Scientist: The target is an archaeal DUF473 domain-containing protein. Its site combines an exposed strand edge with a neighbouring patch of helix and loop.

The target sequence is: MICVALTGISRNVIKDLVNNRVRTVEIRSPLNFFSLRGVNPGDRIFVTEASLKDIVNGTPGVIARVNEIQIMTHRMIQSNDFFYEEIESQAARAQLQFLGIGRVRRINTIEPYEPFVIEVDEMPRYIAR

The starting minibinder, of 63 residues, is: MIEELLKKAQKAQAEVEEDLGGKVKVELEFFPAENGLTFRLYRNPEEKEPFFQVRFYPKKKKQ

Folding the sequences together gives this model.
Amino acid sequence: MICVALTGISRNVIKDLVNNRVRTVEIRSPLNFFSLRGVNPGDRIFVTEASLKDIVNGTPGVIARVNEIQIMTHRMIQSNDFFYEEIESQAARAQLQFLGIGRVRRINTIEPYEPFVIEVDEMPRYIAR
Amino acid sequence: MIEELLKKAQKAQAEVEEDLGGKVKVELEFFPAENGLTFRLYRNPEEKEPFFQVRFYPKKKKQ
């Protein structure tokens, strides 16, 4: 299965997704945001705790369906001794539905202008509810 | 003052590039009326909107 992968997702988020079957996550990292920008509702994705630098063949993770995606802008104002800082960044909020467990089969290349896409082996003995 | 803002912008760029695993397009815009600076990051040269922007305004000096 070829799909987008989200990296560096906290263990608590992954645990909640597995236990509760559905979890909404907020994605603020640039790589994950750009990967999600090309994903449509109904698509399957791979979600892993492993960072981009640590992900390798055999890395475990969760296969989830994206139920909904919302693109948004996070705005924040900070102040220091001399300046006000108005920060705006793009983010995504995605509702994920747990489908099963998988492992990374192949990582071809990582390109800064393209979504992070991998091949995933679905674990055949896991039964999702 | 402008030099300090450029250092902050360069640091923010480096942090984003580390997370993304690659380079980004950078745009700087100066606001003469407020002596402010806007720093924008784009995924690539063809992107219409920045995915990260910070605008710096100096705090007003009493004169």

How do they meet?

Colleague: The binder's third strand pairs with target Y84 to Q90, while its first helix reaches target P30, L31 and F34. All structures and binding verdicts here come from computation, not measurement.

Scientist: The first mutant is L5D+G21I+F51W+R55E. Binder helix residue L5 rests on target F83, and loop residue G21 grazes target L52. On the strand, F51 contacts target P30, F34 and Q90, and R55 pairs with target E86. What happens?

Colleague: Predicted binding is much weaker, with no reliable pose. Two new acidic side chains may suit this acidic target strand poorly, though no mutation is isolated.

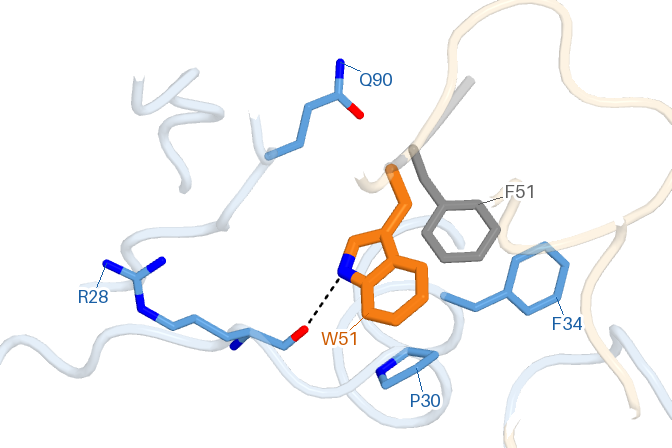
Binder F51W beside target P30, F34 and Q90, with the old side chain gray, the new one orange and target residues blue. Throughout, dashed lines are the polar contacts of just the one model drawn; a bond that most other predictions lack is treated as absent in the text.

Scientist: What about D19E+L20I+G21D+Y42V? In the helix, D19 touches target S29 and P30, and L20 covers target P30, L31 and F34. G21 brushes target L52, while Y42, on the second strand, has no steady partner.

Colleague: It is predicted to bind far worse than the start. Its placement is uncertain, so contacts cannot tell us which mutation matters.

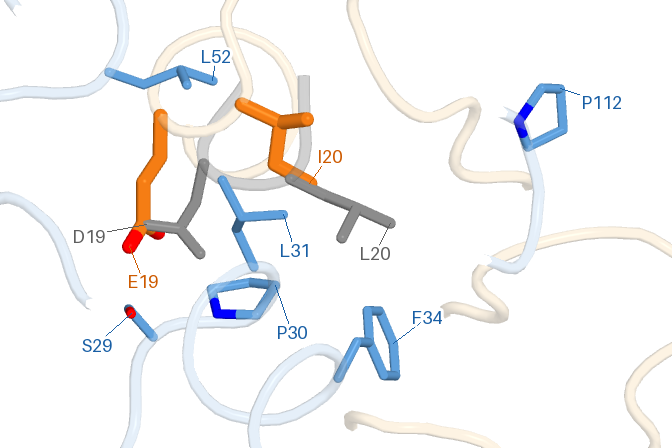
Binder D19E+L20I near target S29, P30, L31 and F34.

Scientist: And L5Y+D19S+V54G+F56N? L5 meets target F83 and D19 target S29 and P30; strand residues V54 and F56 lie against target I87 and E85, respectively.

Colleague: Predicted binding is greatly reduced, and no clear pose emerges. Glycine may loosen the pairing strand, among other possible causes.

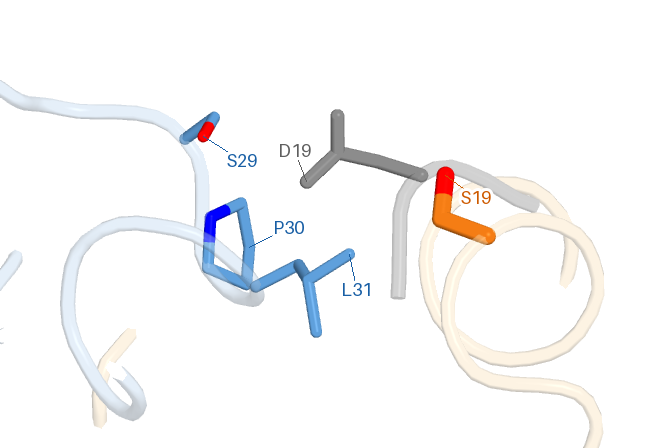
Binder D19S, laid onto the earlier pose, with target S29, P30 and L31.

Scientist: Take A9N+V16I+D19E+V54N. In the helix, A9 has no steady contact, V16 touches target P30, and D19 meets target S29 and P30. V54 leans on target I87.

Colleague: This is predicted to bind more tightly and becomes the incumbent, the design that further mutations build on. Binder E19 hydrogen-bonds to target S29 and the L31 backbone, and N54 to target E85. I16 still touches target P30, and N9 stays unengaged. Binder K23 gains a backbone hydrogen bond to target Y113, while R43 loses its bond to target E114. The new polar contacts plausibly help, but the credit cannot be divided.

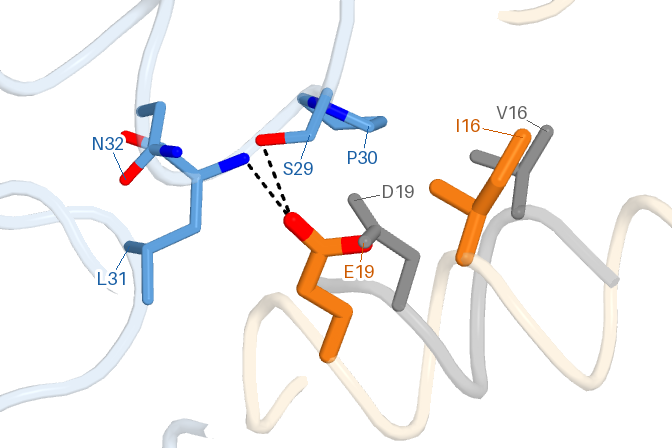
Binder V16I+D19E beside target S29, P30, L31 and N32.

Scientist: How does F52N+Q53N+R55M+K59E fare? F52 touches target I87, and Q53 and R55 pair with the backbone of target E88 and E86. Loop residue K59 contacts target N80, F82 and F83.

Colleague: It is predicted to bind much more weakly than the incumbent, without a dependable pose. Adjacent asparagines, which are poor strand formers, might undermine the pairing.

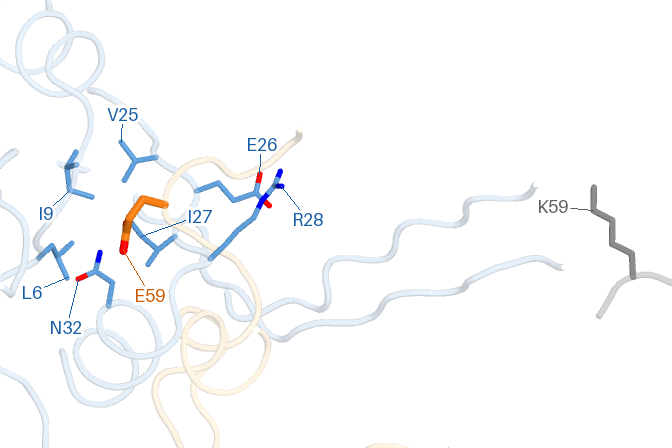
Binder K59E, laid onto the earlier pose, with target V25, E26, I27 and R28.

Scientist: And E19Y alone? That helix glutamate hydrogen-bonds to target S29 and the L31 backbone.

Colleague: Predicted binding is far weaker, and the placement becomes uncertain. A carboxylate suits the exposed backbone amides at the start of a target helix, and a bulky, neutral ring probably cannot substitute.

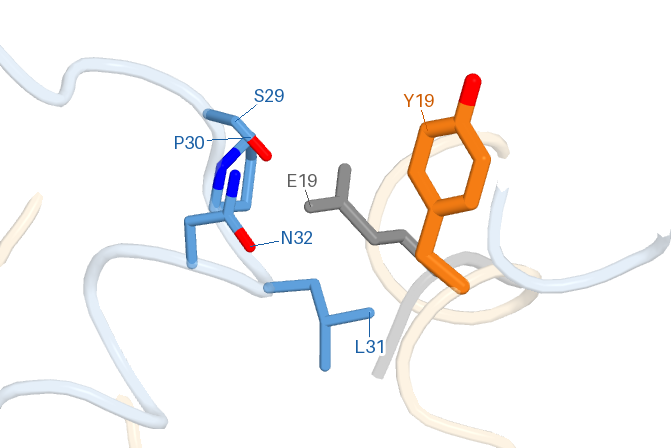
Binder E19Y with target S29, P30, L31 and N32.

Scientist: What of F51Y+Q53Y? F51 sits against target P30, F34 and Q90, and Q53 pairs with target E88.

Colleague: That mutant is predicted to bind much worse, with no settled pose. A hydroxyl at binder position 51 may be costly to bury, but either tyrosine could be responsible.

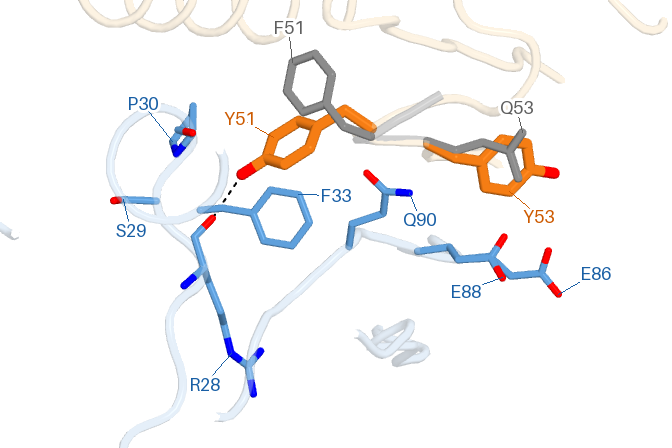
Binder F51Y+Q53Y near target P30, F33, E88 and Q90.

Scientist: L20F changes the helix leucine lying on target P30, L31 and F34. What follows?

Colleague: Predicted binding is reduced, and no trustworthy pose remains. Both side chains are hydrophobic, so shape is the likelier issue.

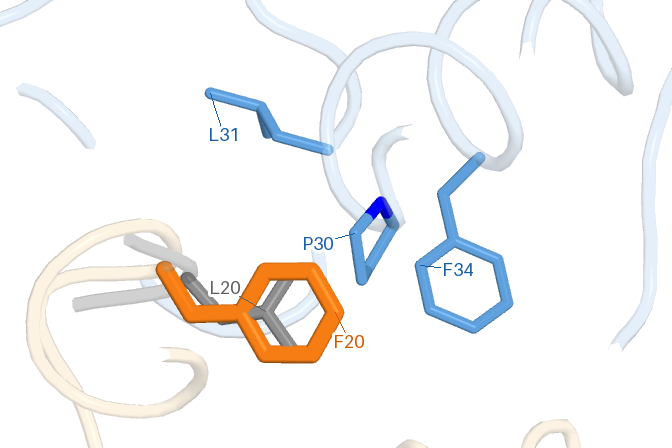
Binder L20F beside target P30, L31 and F34.

Scientist: Consider N9L+I16L+Q53E+N54I. N9 lacks a steady partner, I16 touches target P30, Q53 pairs with target E88, and N54 hydrogen-bonds to target E85.

Colleague: Predicted binding is much weaker, with the arrangement unresolved. Isoleucine cannot make asparagine's side-chain hydrogen bond, and binder E53 may repel the target's glutamates; either could contribute.

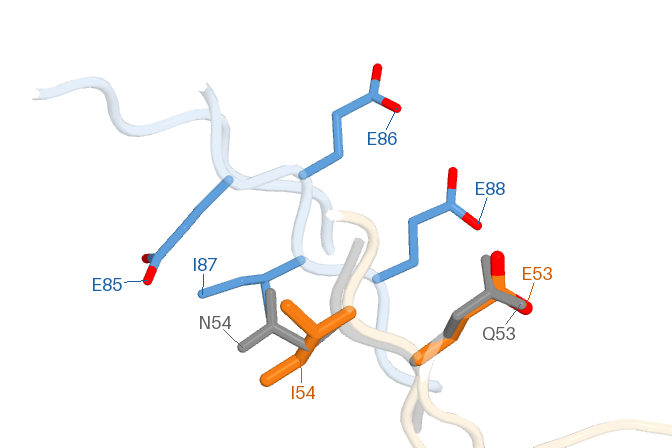
Binder Q53E+N54I along target E85, E86, I87 and E88.

Scientist: And R43M+R55P? Loop residue R43 contacts target F34 and Y113, close to the similarly charged target R37. R55 pairs with target E86.

Colleague: It is predicted to bind far more weakly and has no reliable placement. Proline lacks the amide hydrogen used in strand pairing, making it a reasonable suspect.

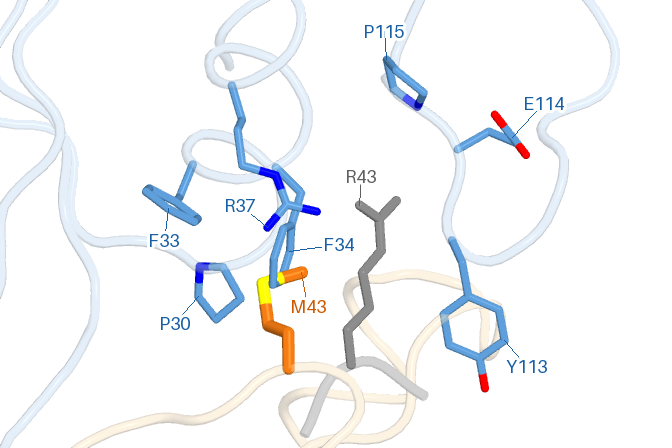
Binder R43M, laid onto the earlier pose, with target F34, R37 and Y113.

Scientist: What about R43L+F51M? Both old residues touch target F34, with R43 also on target Y113 and F51 on target P30 and Q90.

Colleague: Predicted binding is weaker, again without a clear pose. Losing either the loop's charge or the strand's flat ring might be the cause.

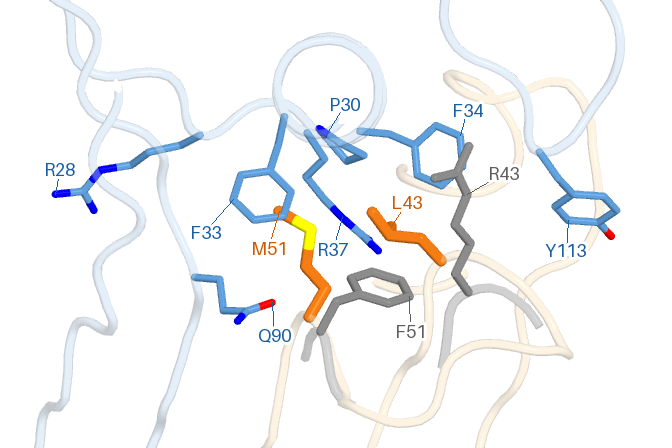
Binder R43L+F51M near target P30, F34, Q90 and Y113.

Scientist: Then F31H+R43K? Binder F31, on the first strand, has no steady contact. R43 lies on target F34 and hydrogen-bonds to the target Y113 backbone.

Colleague: Predicted binding is improved, making this the incumbent. K43 keeps arginine's contacts, still near target R37, and H31 remains unengaged. Binder I2, L5 and N54 gain contacts with target F83, E85 and I87, respectively. The binder may seat better overall, through either mutation.

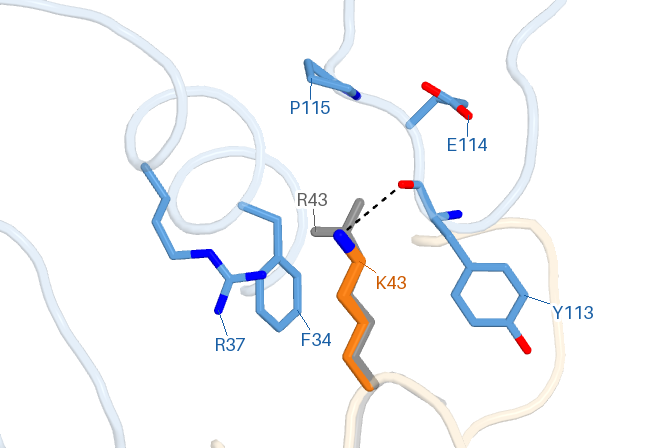
Binder R43K with target F34, R37, Y113 and E114.

Scientist: How about L20I+F51L? Both old residues cover target P30 and F34; L20 also meets target L31, and F51 target Q90.

Colleague: The pair is predicted to bind much worse. Both keep target F34, I20 gains a backbone bond with target Y113, and L51 retains its bond with target Q90. Neither touches target P30 now, suggesting that covering this proline matters.

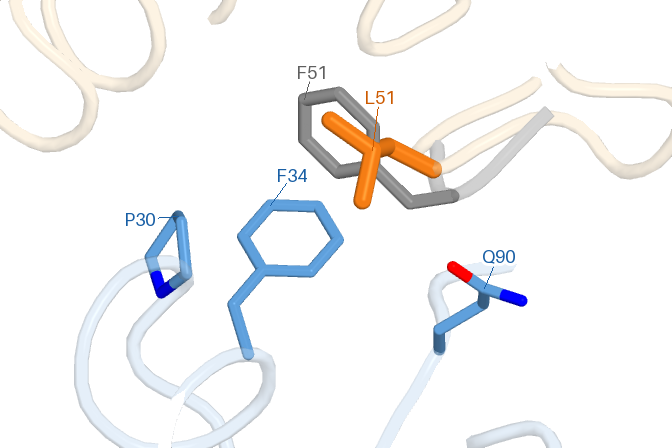
Binder F51L beside target P30, F34 and Q90.

Scientist: And G22S+L41I? Loop residue G22 skims target P112, while L41, on the second strand, makes no lasting contact.

Colleague: Predicted binding is stronger, so both join the incumbent. Neither gains a contact itself. Elsewhere, binder E19 picks up target P30, L20 a backbone bond with target Y113, and K43 target E114, while binder I2 and L5 lose their packing on the target strand. Any benefit seems indirect.

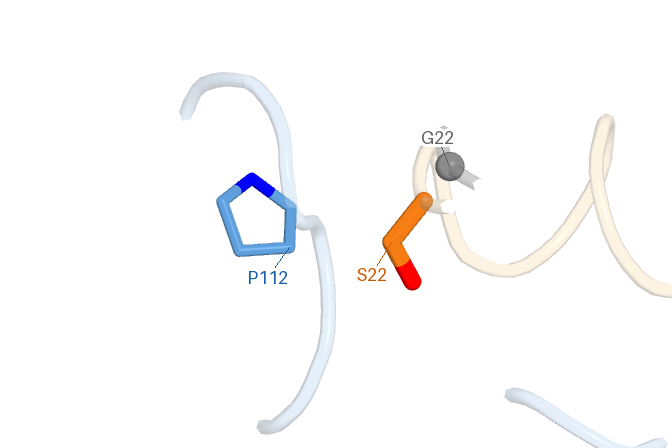
Binder G22S near target P112.

Scientist: What happens with L20V+Q53E+R55K+F56P? L20 now contacts target P30, F34, Y113 and E114. Q53 pairs with target E88, R55 both pairs and forms a salt bridge with target E86, and F56 touches target F83.

Colleague: Predicted binding is sharply reduced, leaving no credible pose. Proline in the pairing strand and an added acid are both plausible causes.

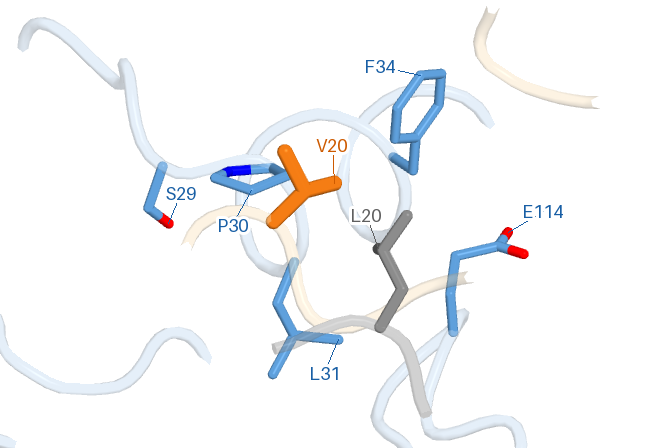
Binder L20V, laid onto the earlier pose, with target P30, F34 and E114.

Scientist: And E47M+N54G? Loop residue E47 forms a salt bridge with target R37, and N54 hydrogen-bonds to target E85.

Colleague: It is predicted to bind much more weakly. M47 only grazes target R37, and G54 hardly reaches target E86 and I87. The lost polar contacts probably matter, perhaps along with a floppier strand.

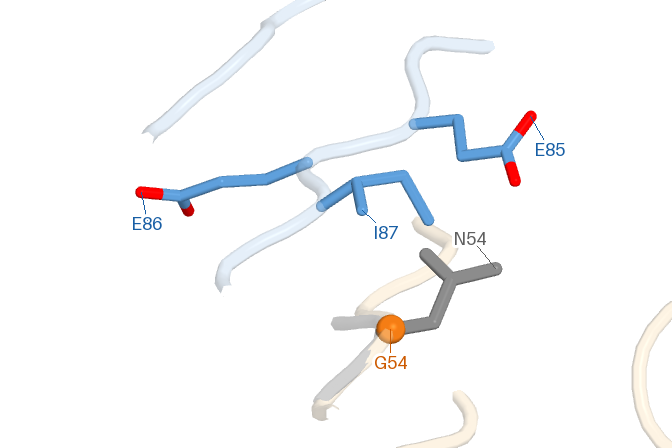
Binder N54G beside target E85, E86 and I87.

Scientist: Take L20Y+K43I+F51Y+F56S. L20 and F51 share target P30 and F34, K43 touches target F34 and forms a salt bridge with target E114, and F56 meets target F83.

Colleague: This mutant is predicted to bind worse. Y20 and Y51 hydrogen-bond to the backbone of target Y113 and R28, respectively, but both leave target F34. I43 covers target P30 and F34 without the salt bridge, and S56 makes only glancing contact. The gains apparently fail to offset the losses.

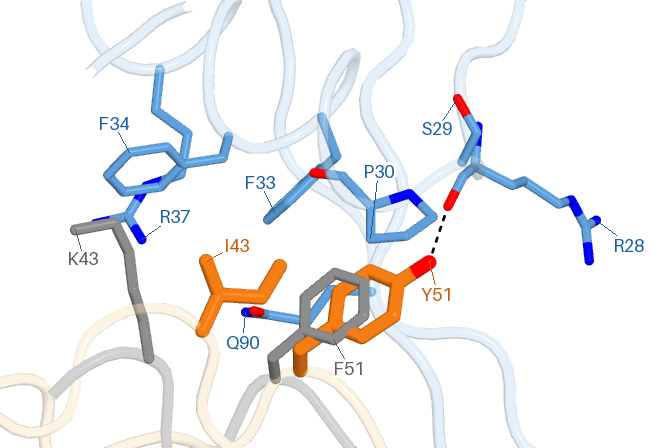
Binder K43I+F51Y with target R28, P30, F33 and F34.

Scientist: What of L5P+L20I+E47T+R55Y? L5 brushes target E85, and L20 contacts target P30, F34, Y113 and E114. E47 and R55 form salt bridges with target R37 and E86.

Colleague: Predicted binding is far weaker. P5 touches target F83, I20 meets target P30 and L31, and Y55 keeps the backbone pairing. Both salt bridges disappear, as does that between binder K43 and target E114, which may account for much of the drop.

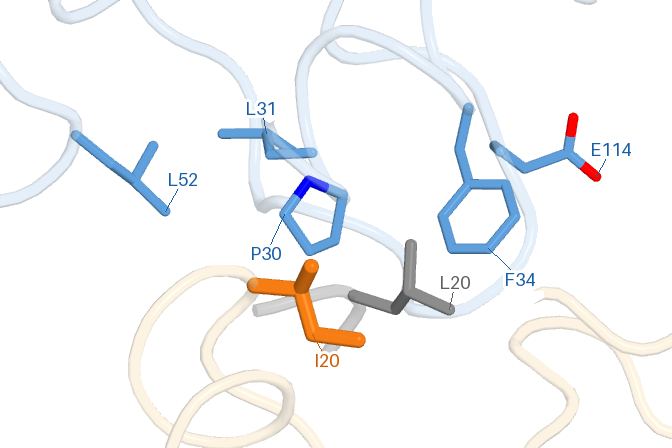
Binder L20I near target P30, L31, F34 and E114.

Scientist: And Y57F? That strand tyrosine lies against target Y84 and pairs with its backbone.

Colleague: It is predicted to bind better and becomes the incumbent. F57 keeps both interactions, while binder K59 gains a hydrogen bond to target S79 and contact with target D81. The hydroxyl appears dispensable, though the local contacts do not explain why removing it helps.

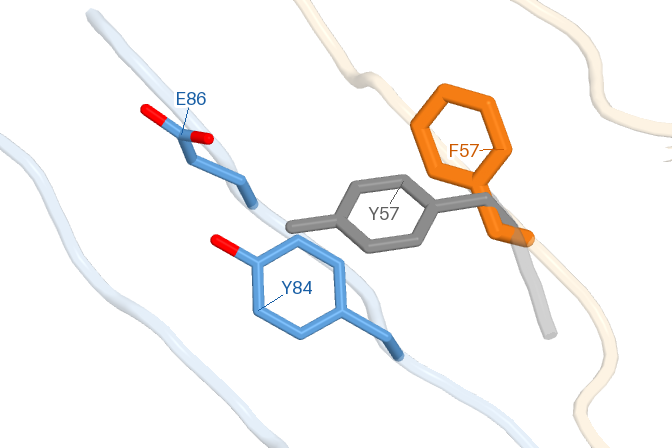
Binder Y57F beside target Y84 and E86.

Scientist: Which design comes out best overall?

Colleague: That incumbent, carrying A9N+V16I+D19E+G22S+F31H+L41I+R43K+V54N+Y57F. It is predicted to bind far more tightly than the start, with a confidently modelled interface.

Its sequence is: MIEELLKKNQKAQAEIEEELGSKVKVELEFHPAENGLTFRIYKNPEEKEPFFQNRFFPKKKKQ

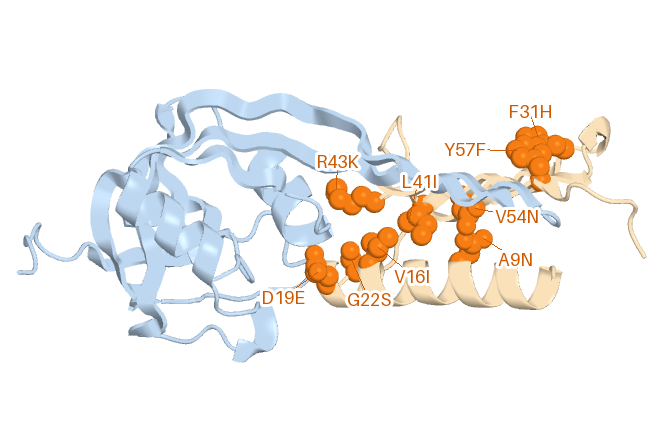
The final complex, with the target pale blue, the binder pale orange and side chains that differ from the start as orange spheres.

Scientist: So what does this target want from a binder?

Colleague: The predictions favor an intact edge strand, with binder positions 51, 53, 55 and 57 pairing with target Q90, E88, E86 and Y84, and K59 continuing onto target F82. Phenylalanine is preferred to tyrosine at 57. Around target P30 they favor hydrophobic side chains of particular shapes, binder L20 and F51, with I16 alongside and E19 hydrogen-bonding at the start of the target helix.

The favored design also answers the target's charges: binder K43 with target E114, E47 with target R37, R55 with target E86, and polar N54 with target E85. Mutants with proline, glycine or extra acids in the pairing strand, or with F51 replaced, all have weaker predicted binding, though those mutations always came with others. The clearest things to avoid, each isolated in the predictions, are tyrosine at binder position 19 and phenylalanine at 20.